Fitting a nanobody to a Pseudomonas PAAR protein

How does a binder cover exposed hydrocarbon while satisfying the charges beside it? That is the problem at this site on a zinc-binding Pro-Ala-Ala-Arg (PAAR) domain protein, involved in type VI secretion in Pseudomonas. Its loops set leucine, isoleucine and methionine among acidic residues, next to a helix bearing lysine and arginine.

Target sequence: MTYVVREGDSTTTGGVVLSASGSHMWEDRRLARMGDPVWCELCAQVGFIAQGNPTFIDELVAVATHGQAVRCGCADGTHHLIASQDQLQADMEATIDIPKDMAEKARKRAKHMTRARRKSHEPLA

Starting nanobody: QVQLQESGGGLVQPGGSLRLSCIASGRTSGIYAMGWFRQVPGKERTFVSGIMQEDDITYYVNSVKGRFTISRDRAKNTVYLQMNSLKPEDTAVYYCAATESITRMLYWGQGTQVTVSS

This is the structural model for those sequences.
């Protein structure tokens, strides 16, 4: 499925997309992109969206779609995104990854985005 | 206004290497990402690699992962694409792109031809 993931969407570990960096909104929620922060309920850590769909590039960053991986403290293959909408789609199934050697930078960025969100965006509901 | 100038394309044998350069000029202070696309005649441009400017997070399509490396020189406002282990399917016009956060404008270079031929 190629349905676009947005801020506030659930994940397979009971987590949530904490902040989305997309340049657009769909039905009042910002599109999530590769690198955006995700709460993992299972390991109780802030992780990040580790994959994106290269057929939907938003300002040079891939938009995240349903089923793409989150990297957190859990084993690889455990944590995936769940899209909450079924209208906006990427053109086809395709995936790119943040390389594993970039994971520490990506996690630091994701944690920083979570703190910056409380200062510069409306509070979470 | 942002202007992008690519260089470094050429003809190379399979297994060879090339390094593409892209110099950004003009109002570069708002650029938050740069990257590379490529285009084969008769097809749409496809994404190759990108770099987030603030934290240098890099990403690649699977067909080039492990062979291509994107990097940048902040002082020169230049992004590089080091292309190793080149294959005939890498033959394309390579375009540099940049995006600016306030205007959300996407800027393109003129392209540089890469030809991989035995």
């Amino acid at each position: 499925m190629t349905y676009v993931v947005r801020e506030g969407d659930s994940t397979t570990t009971g987590g949530v997309v904490l902040s989305a960096s997309g340049s657009h909104m769909w039905e009042d929620r910002r599109l999530a992109r590769m690198g955006d922060p995700v709460w993992c309920e299972l390991c109780a850590q802030v992780g990040f969206i580790a994959q994106g769909n290269p057929t939907f590039i938003d300002e040079l960053v891939a938009v995240a779609t349903h089923g793409q991986a989150v990297r957190c403290g859990c084993a690889d293959g455990t944590h995936h995104l769940i899209a909450s909408q079924d209208q906006l789609q990427a053109d086809m199934e395709a995936t790119i990854d943040i390389p594993k050697d970039m994971a520490e930078k990506a996690r630091k960025r994701a944690k920083h985005m979570t703190r910056a969100r409380r200062k510069s965006h409306e509070p979470l509901a | 206004q942002v202007q992008l100038q690519e260089s470094g394309g050429g003809l190379v044998q399979p297994g060879g290497s090339l390094r593409l350069s892209c110099i950004a000029s003009g109002r570069t202070s708002g650029i938050y990402a740069m990257g590379w696309f490529r285009q084969v005649p008769g097809k749409e441009r496809t994404f190759v690699s990108g770099i987030m400017q603030e934290d240098d997070i890099t990403y690649y399509v699977n067909s080039v992962k492990g062979r291509f490396t994107i990097s940048r020189d902040r002082a020169k406002n230049t992004v590089y694409l080091q292309m190793n282990s080149l294959k005939p399917e890498d033959t394309a016009v390579y375009y540099c792109a940049a995006t600016e956060s306030i205007t959300r404008m996407l800027y393109w270079g003129q392209g540089t031809q890469v030809t991989v031929s035995s």

All structures and outcomes here come from computer prediction, not from laboratory measurement. Residues are numbered sequentially along each chain, without an antibody numbering scheme. Each step mutates the current lead, the best nanobody so far, and is compared with it.

1. How would Met34Phe+Arg104Asn change the binder's engagement with the target? Predicted engagement weakens greatly. In the starting design, Met34 in CDR1 only grazes target Leu60, while Arg104 in CDR3 lies against target Ser23 and forms a salt bridge with target Glu59. Short, neutral asparagine cannot replace that bridge, but the variant has no reliable placement and either mutation could be responsible.

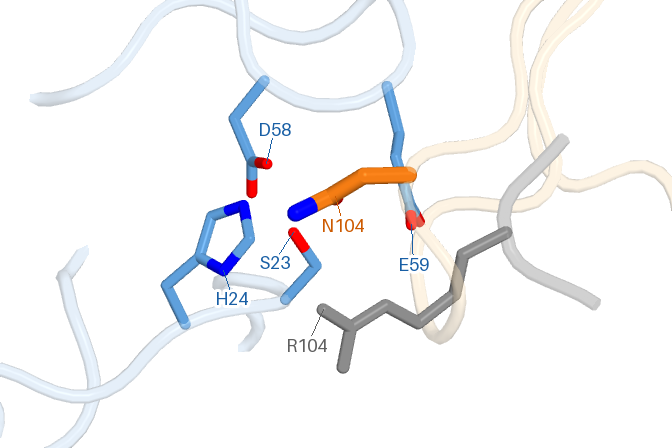
Arg104Asn near target Ser23 and Glu59, with the old side chain gray, the new one orange and target residues blue. Only one of the repeated predictions is pictured each time, with dashes for its possible hydrogen bonds; the description keeps to bonds found in a majority of the models.

2. If only improvements are worth keeping, does Leu106Ile qualify? It doesn't; predicted binding goes down. Leu106 in CDR3 rests against target Leu60. Isoleucine is just as hydrophobic but branches nearer the backbone, which may spoil the fit, though the modelled complex is too uncertain to show it.

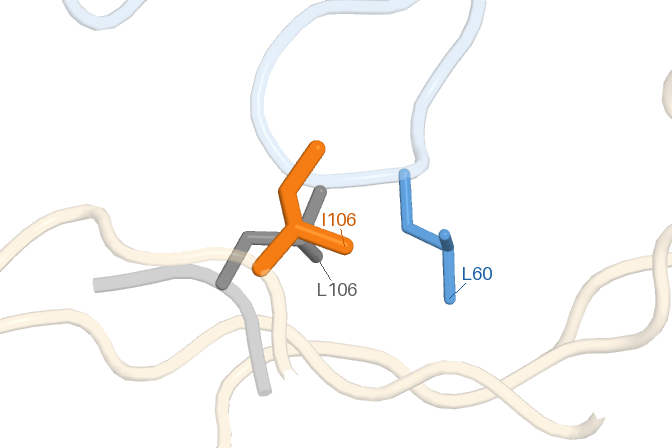
Leu106Ile beside target Leu60.

3. Is Thr99Val a gain, a loss or a wash? A large predicted loss. Thr99 in CDR3 touches both Glu59 and Leu60 of the target, and the variant finds no dependable binding position. Valine keeps the shape but trades the hydroxyl for a methyl, suggesting that some polarity matters beside the acid.

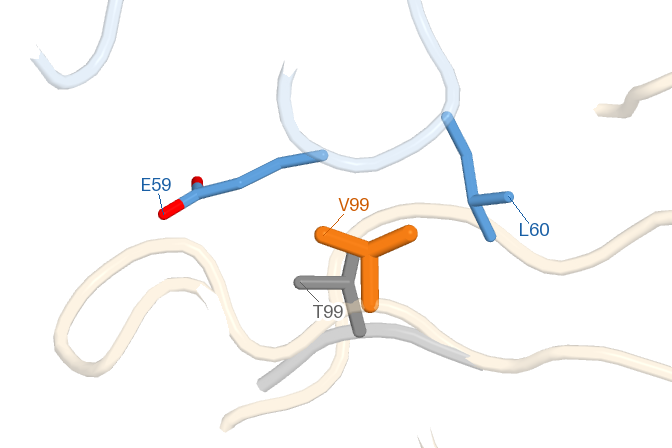
Thr99Val beside target Glu59 and Leu60.

4. Does Met52Trp give better affinity than the current lead has? Yes, much better predicted affinity. Met52 in CDR2 contacts target Val61 and Arg109; tryptophan keeps both and also reaches target Met34 and Ile98. Its broad ring plausibly covers more of this hydrophobic patch, and aromatic faces suit arginine. Nearby, binder Ile57 trades target Arg109 for Met102. This variant becomes the current lead.

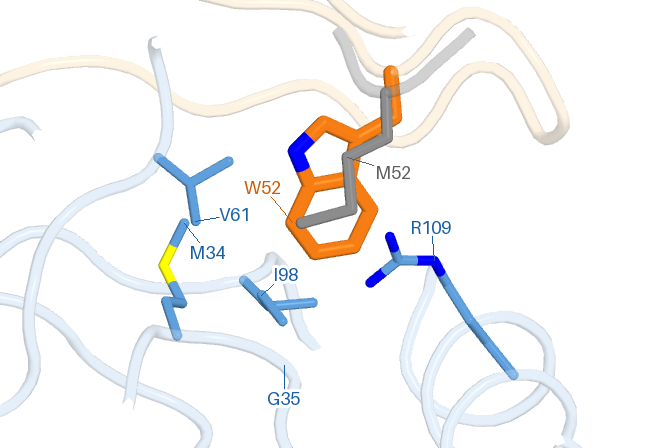
Met52Trp among target Met34, Val61, Ile98 and Arg109.

5. What would Thr99Phe do to engagement? It weakens sharply in the prediction. Where threonine fits against target Glu59 and Leu60, phenylalanine brings a large ring and, like valine, no hydroxyl. Crowding and lost polarity are both possible causes, but no trustworthy arrangement emerges to separate them.

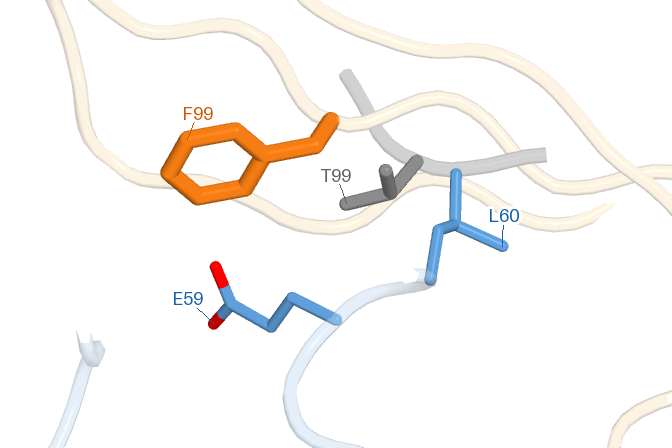
Thr99Phe beside target Glu59 and Leu60.

6. Does Tyr32Phe+Thr99Phe earn a place? It doesn't; computed binding drops steeply. Tyr32 in CDR1 hydrogen-bonds to target Glu59, so this pair strips hydroxyls from two of that acid's neighbors. The variant cannot be placed with confidence. Since Thr99Phe is already costly alone, the effect of Tyr32Phe stays unknown.

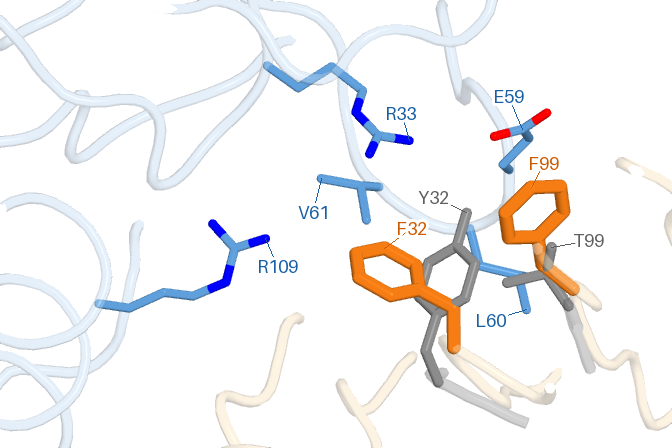
Tyr32Phe+Thr99Phe near target Arg33, Glu59 and Leu60.

7. Gain, loss or wash for Asp56Gly+Thr58Ala? A predicted gain. Both positions lie in CDR2. Glycine brushes target Met102 just as Asp56 does, while alanine gives up Thr58's packing against Met102 and only skims target Pro99. These contacts do not explain the gain. Smaller residues may let the loop settle more easily, but neither mutation can take the credit alone. Both join Trp52 in the current lead.

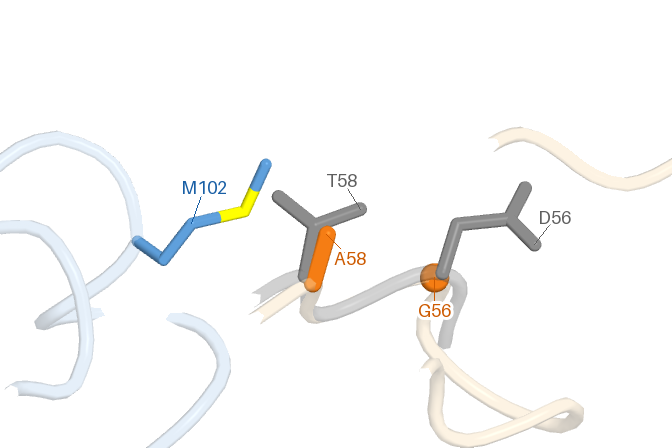
Asp56Gly+Thr58Ala near target Met102.

8. Is affinity any better with Ala33Ile+Ile57Leu? No, predicted affinity is poorer. In CDR1, isoleucine touches target Leu60 as Ala33 does. In CDR2, leucine keeps Ile57's contacts with target Lys105 and Ala106 but loses Met102. Binder Phe47 picks up target Ile96, yet binder Trp52 parts from target Met34 and Ile98, which may be the greater cost.

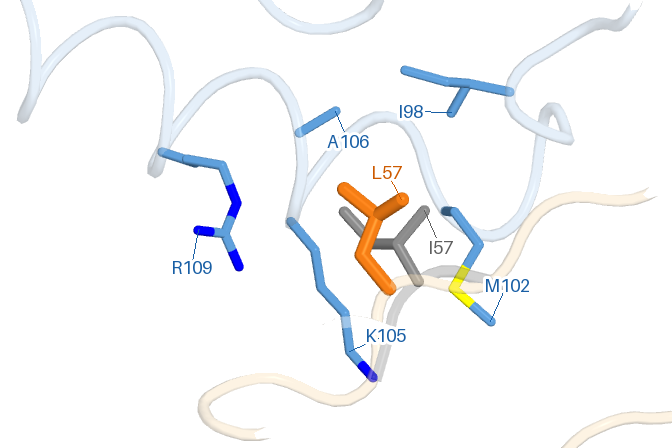
Ile57Leu near target Met102, Lys105 and Ala106.

9. How would Trp52Tyr+Leu106Thr alter engagement? Modelled engagement becomes far weaker. Tyrosine leaves tryptophan's patch for target Ile57 and Leu60, hydrogen-bonding to the latter's backbone. Threonine abandons target Leu60 and hydrogen-bonds to target Asp91, while binder Phe47 gains target Pro54 and Ile96. Such different partners suggest a rearranged interface whose new bonds do not repay the lost packing.

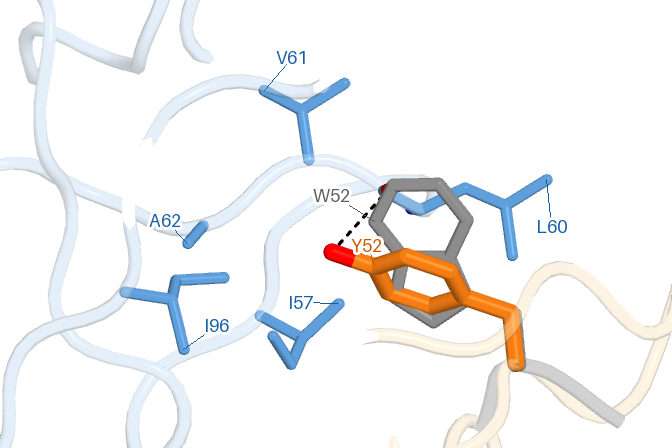
Trp52Tyr near target Ile57, Leu60 and Val61.

10. Does Trp52Tyr alone make the cut? It doesn't; predicted binding falls a long way. Tyrosine retains target Val61 and Arg109 but misses target Met34 and Ile98, leaving the same partners that methionine has in the starting design. An aromatic ring is apparently not enough, and the reach of tryptophan's fused rings seems to matter.

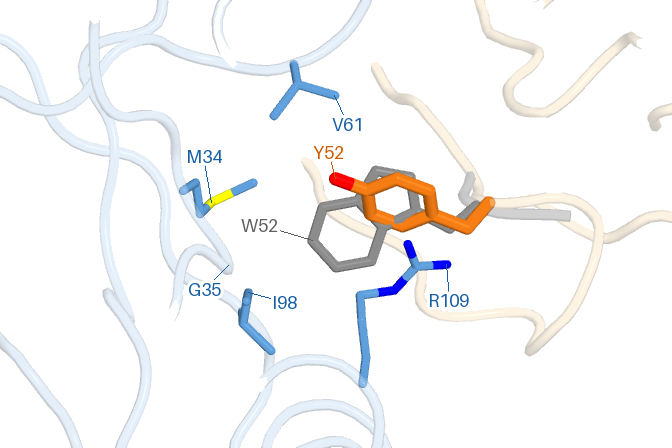
Trp52Tyr among target Met34, Val61, Ile98 and Arg109.

11. Is Ile57Leu by itself a gain, a loss or a wash? A heavy computed loss. Leucine keeps target Met102 and Ala106 but swaps Lys105 for Ile98. Binder Tyr59 adds contact with target Leu60, while binder Trp52 loses target Ile98, as in step 8. Leucine's different branching may disturb the neighboring tryptophan.

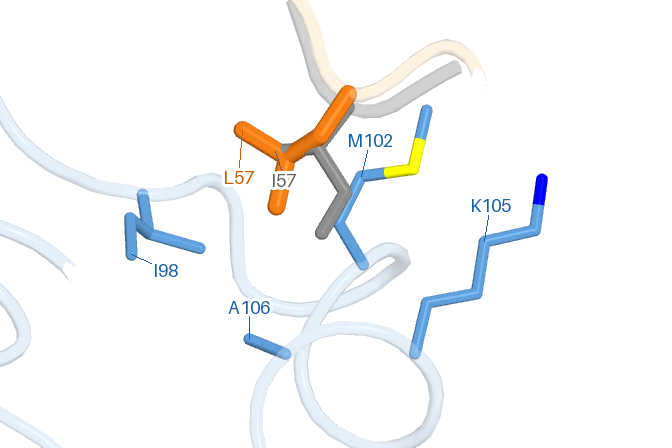
Ile57Leu among target Ile98, Met102, Lys105 and Ala106.

12. Does Tyr32Trp+Ala33Glu improve on the current lead's affinity? No, the predicted affinity is much poorer. Tyr32 now hydrogen-bonds to target Arg33 and Glu59, and binder Ala33 sits against target Leu60. The pair removes the hydroxyl and brings negative charge toward a leucine and its acidic neighbor. Either could hurt, and the resulting complex is too doubtful to say which.

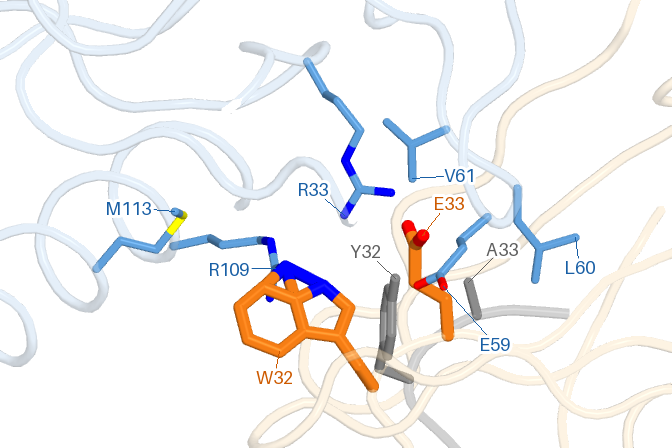
Tyr32Trp+Ala33Glu near target Arg33, Glu59 and Leu60.

13. How does engagement respond to Gly35Trp+Arg104Lys? It is predicted to weaken greatly. Gly35 in CDR1 lies just within reach of target Leu60, perhaps with little room for a ring. Arg104, though close to the like charges of target Arg30 and Arg33, bridges to target Glu59 and hydrogen-bonds to the backbone of target Ser21. Lysine keeps the charge but has fewer hydrogen-bond donors. With no credible placement, the blame cannot be divided.

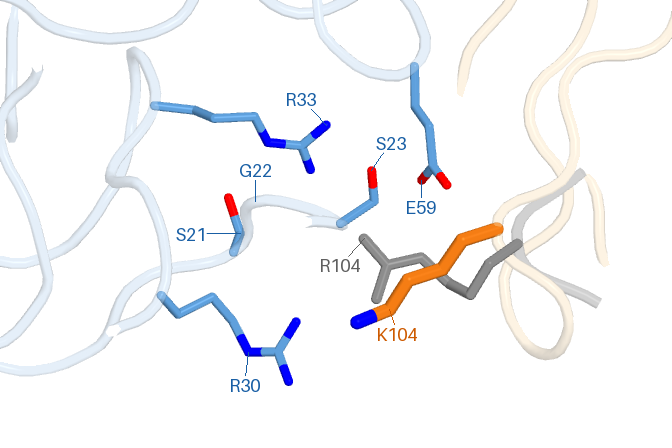
Arg104Lys near target Ser21, Arg30, Arg33 and Glu59.

14. Does Thr99Phe qualify now that the current lead carries Gly56 and Ala58? It doesn't; predicted binding again drops far. Phenylalanine keeps target Leu60 but loses Glu59, and the binder shifts. Its Tyr32 loses the hydrogen bond to target Glu59, its Trp52 leaves target Met34, and its Arg104 leaves target Ser23. One bulky residue seems to unseat all three loops.

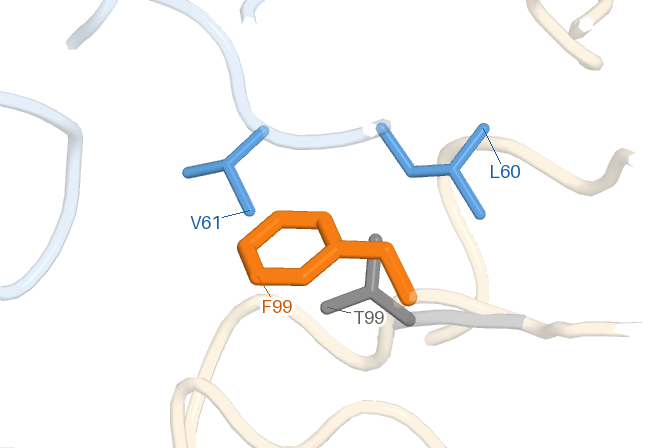
Thr99Phe near target Leu60 and Val61.

15. Gain, loss or wash with Gly35Tyr+Trp52Asp? A large modelled loss, with no convincing docked arrangement. Tyrosine adds bulk where glycine scarcely meets target Leu60. Aspartate could in principle pair with target Arg109, but cannot cover target Met34, Val61 and Ile98 as tryptophan does. Both mutations are plausible causes.

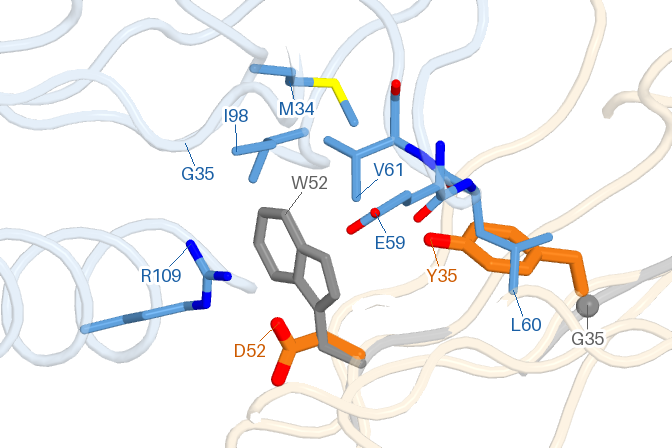
Gly35Tyr+Trp52Asp near target Met34, Leu60, Val61, Ile98 and Arg109.

16. Does Ala33Ile alone offer better affinity? No, far poorer predicted affinity, and the binder's position becomes uncertain. Alanine's methyl already meets target Leu60, so a larger group may fit poorly. Oddly, this mutation and Ile57Leu each cost more alone than together in step 8, which the contacts do not explain.

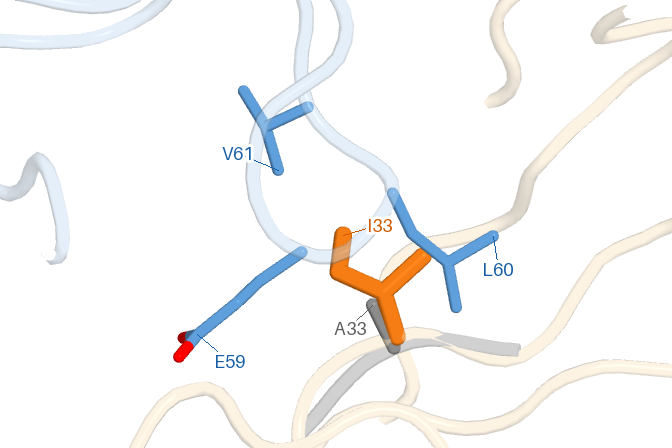
Ala33Ile near target Glu59, Leu60 and Val61.

17. What would Tyr59Arg+Ala98Met do to engagement? Predicted engagement weakens severely. Tyr59 in CDR2 lies against target Met34 and Ile96 and hydrogen-bonds to the backbone of target Leu60, while Ala98 in CDR3 has only glancing contact with that leucine. Arginine may suit those hydrophobic neighbors poorly, and methionine may crowd the loop. No reliable complex is available to decide.

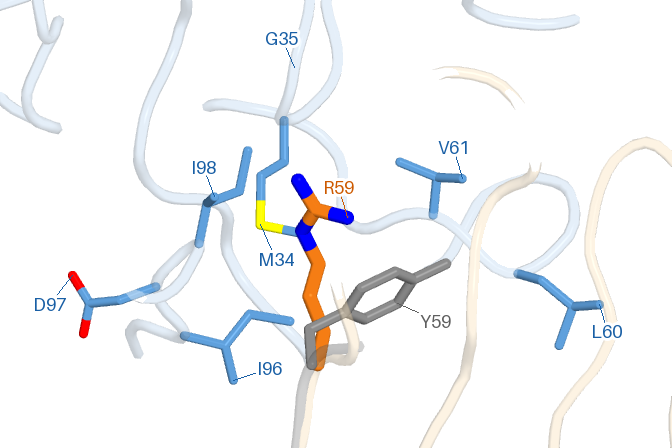
Tyr59Arg near target Met34, Leu60 and Ile96.

The best design overall is the lead from step 7, carrying Met52Trp+Asp56Gly+Thr58Ala. It is predicted to bind far better than the start, with moderate confidence in the modelled interface.

Final nanobody: QVQLQESGGGLVQPGGSLRLSCIASGRTSGIYAMGWFRQVPGKERTFVSGIWQEDGIAYYVNSVKGRFTISRDRAKNTVYLQMNSLKPEDTAVYYCAATESITRMLYWGQGTQVTVSS

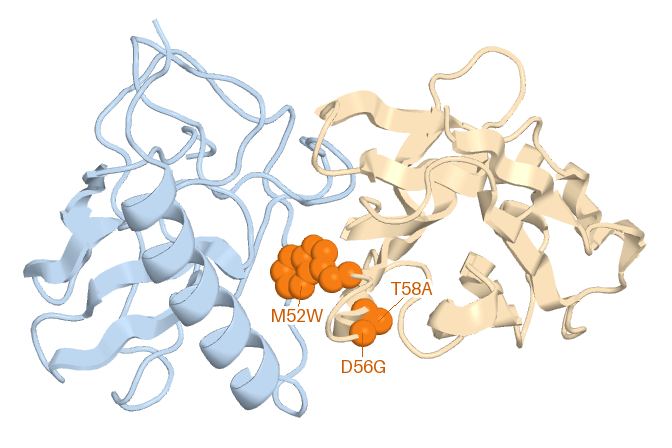
The whole final complex, with the target pale blue, the binder pale orange and side chains that differ from the start as orange spheres.

So what does this target want? The predictions favor a close hydrophobic fit around its Leu60, supplied by binder Ala33, Phe37, Ala97, Thr99 and Leu106. Next to that, its Glu59 is served by the hydroxyl of binder Tyr32 and the charge of binder Arg104, although neither is mutated alone.

In CDR2, the clearest preference is for tryptophan at 52, spanning target Met34, Val61, Ile98 and Arg109. Binder Ile57 supplies branched hydrocarbon against target Met102, Lys105 and Ala106, and binder Tyr59 combines ring packing with a hydrogen bond to the target backbone. Glycine at 56 and alanine at 58 are favored as a pair.

The predictions argue against added bulk at binder positions 33 and 99, and possibly 35, and against a smaller side chain at 52. They also disfavor swaps that look conservative, namely Thr99Val, Leu106Ile and Ile57Leu, so exact shape and polarity appear to count for more here than hydrophobicity alone.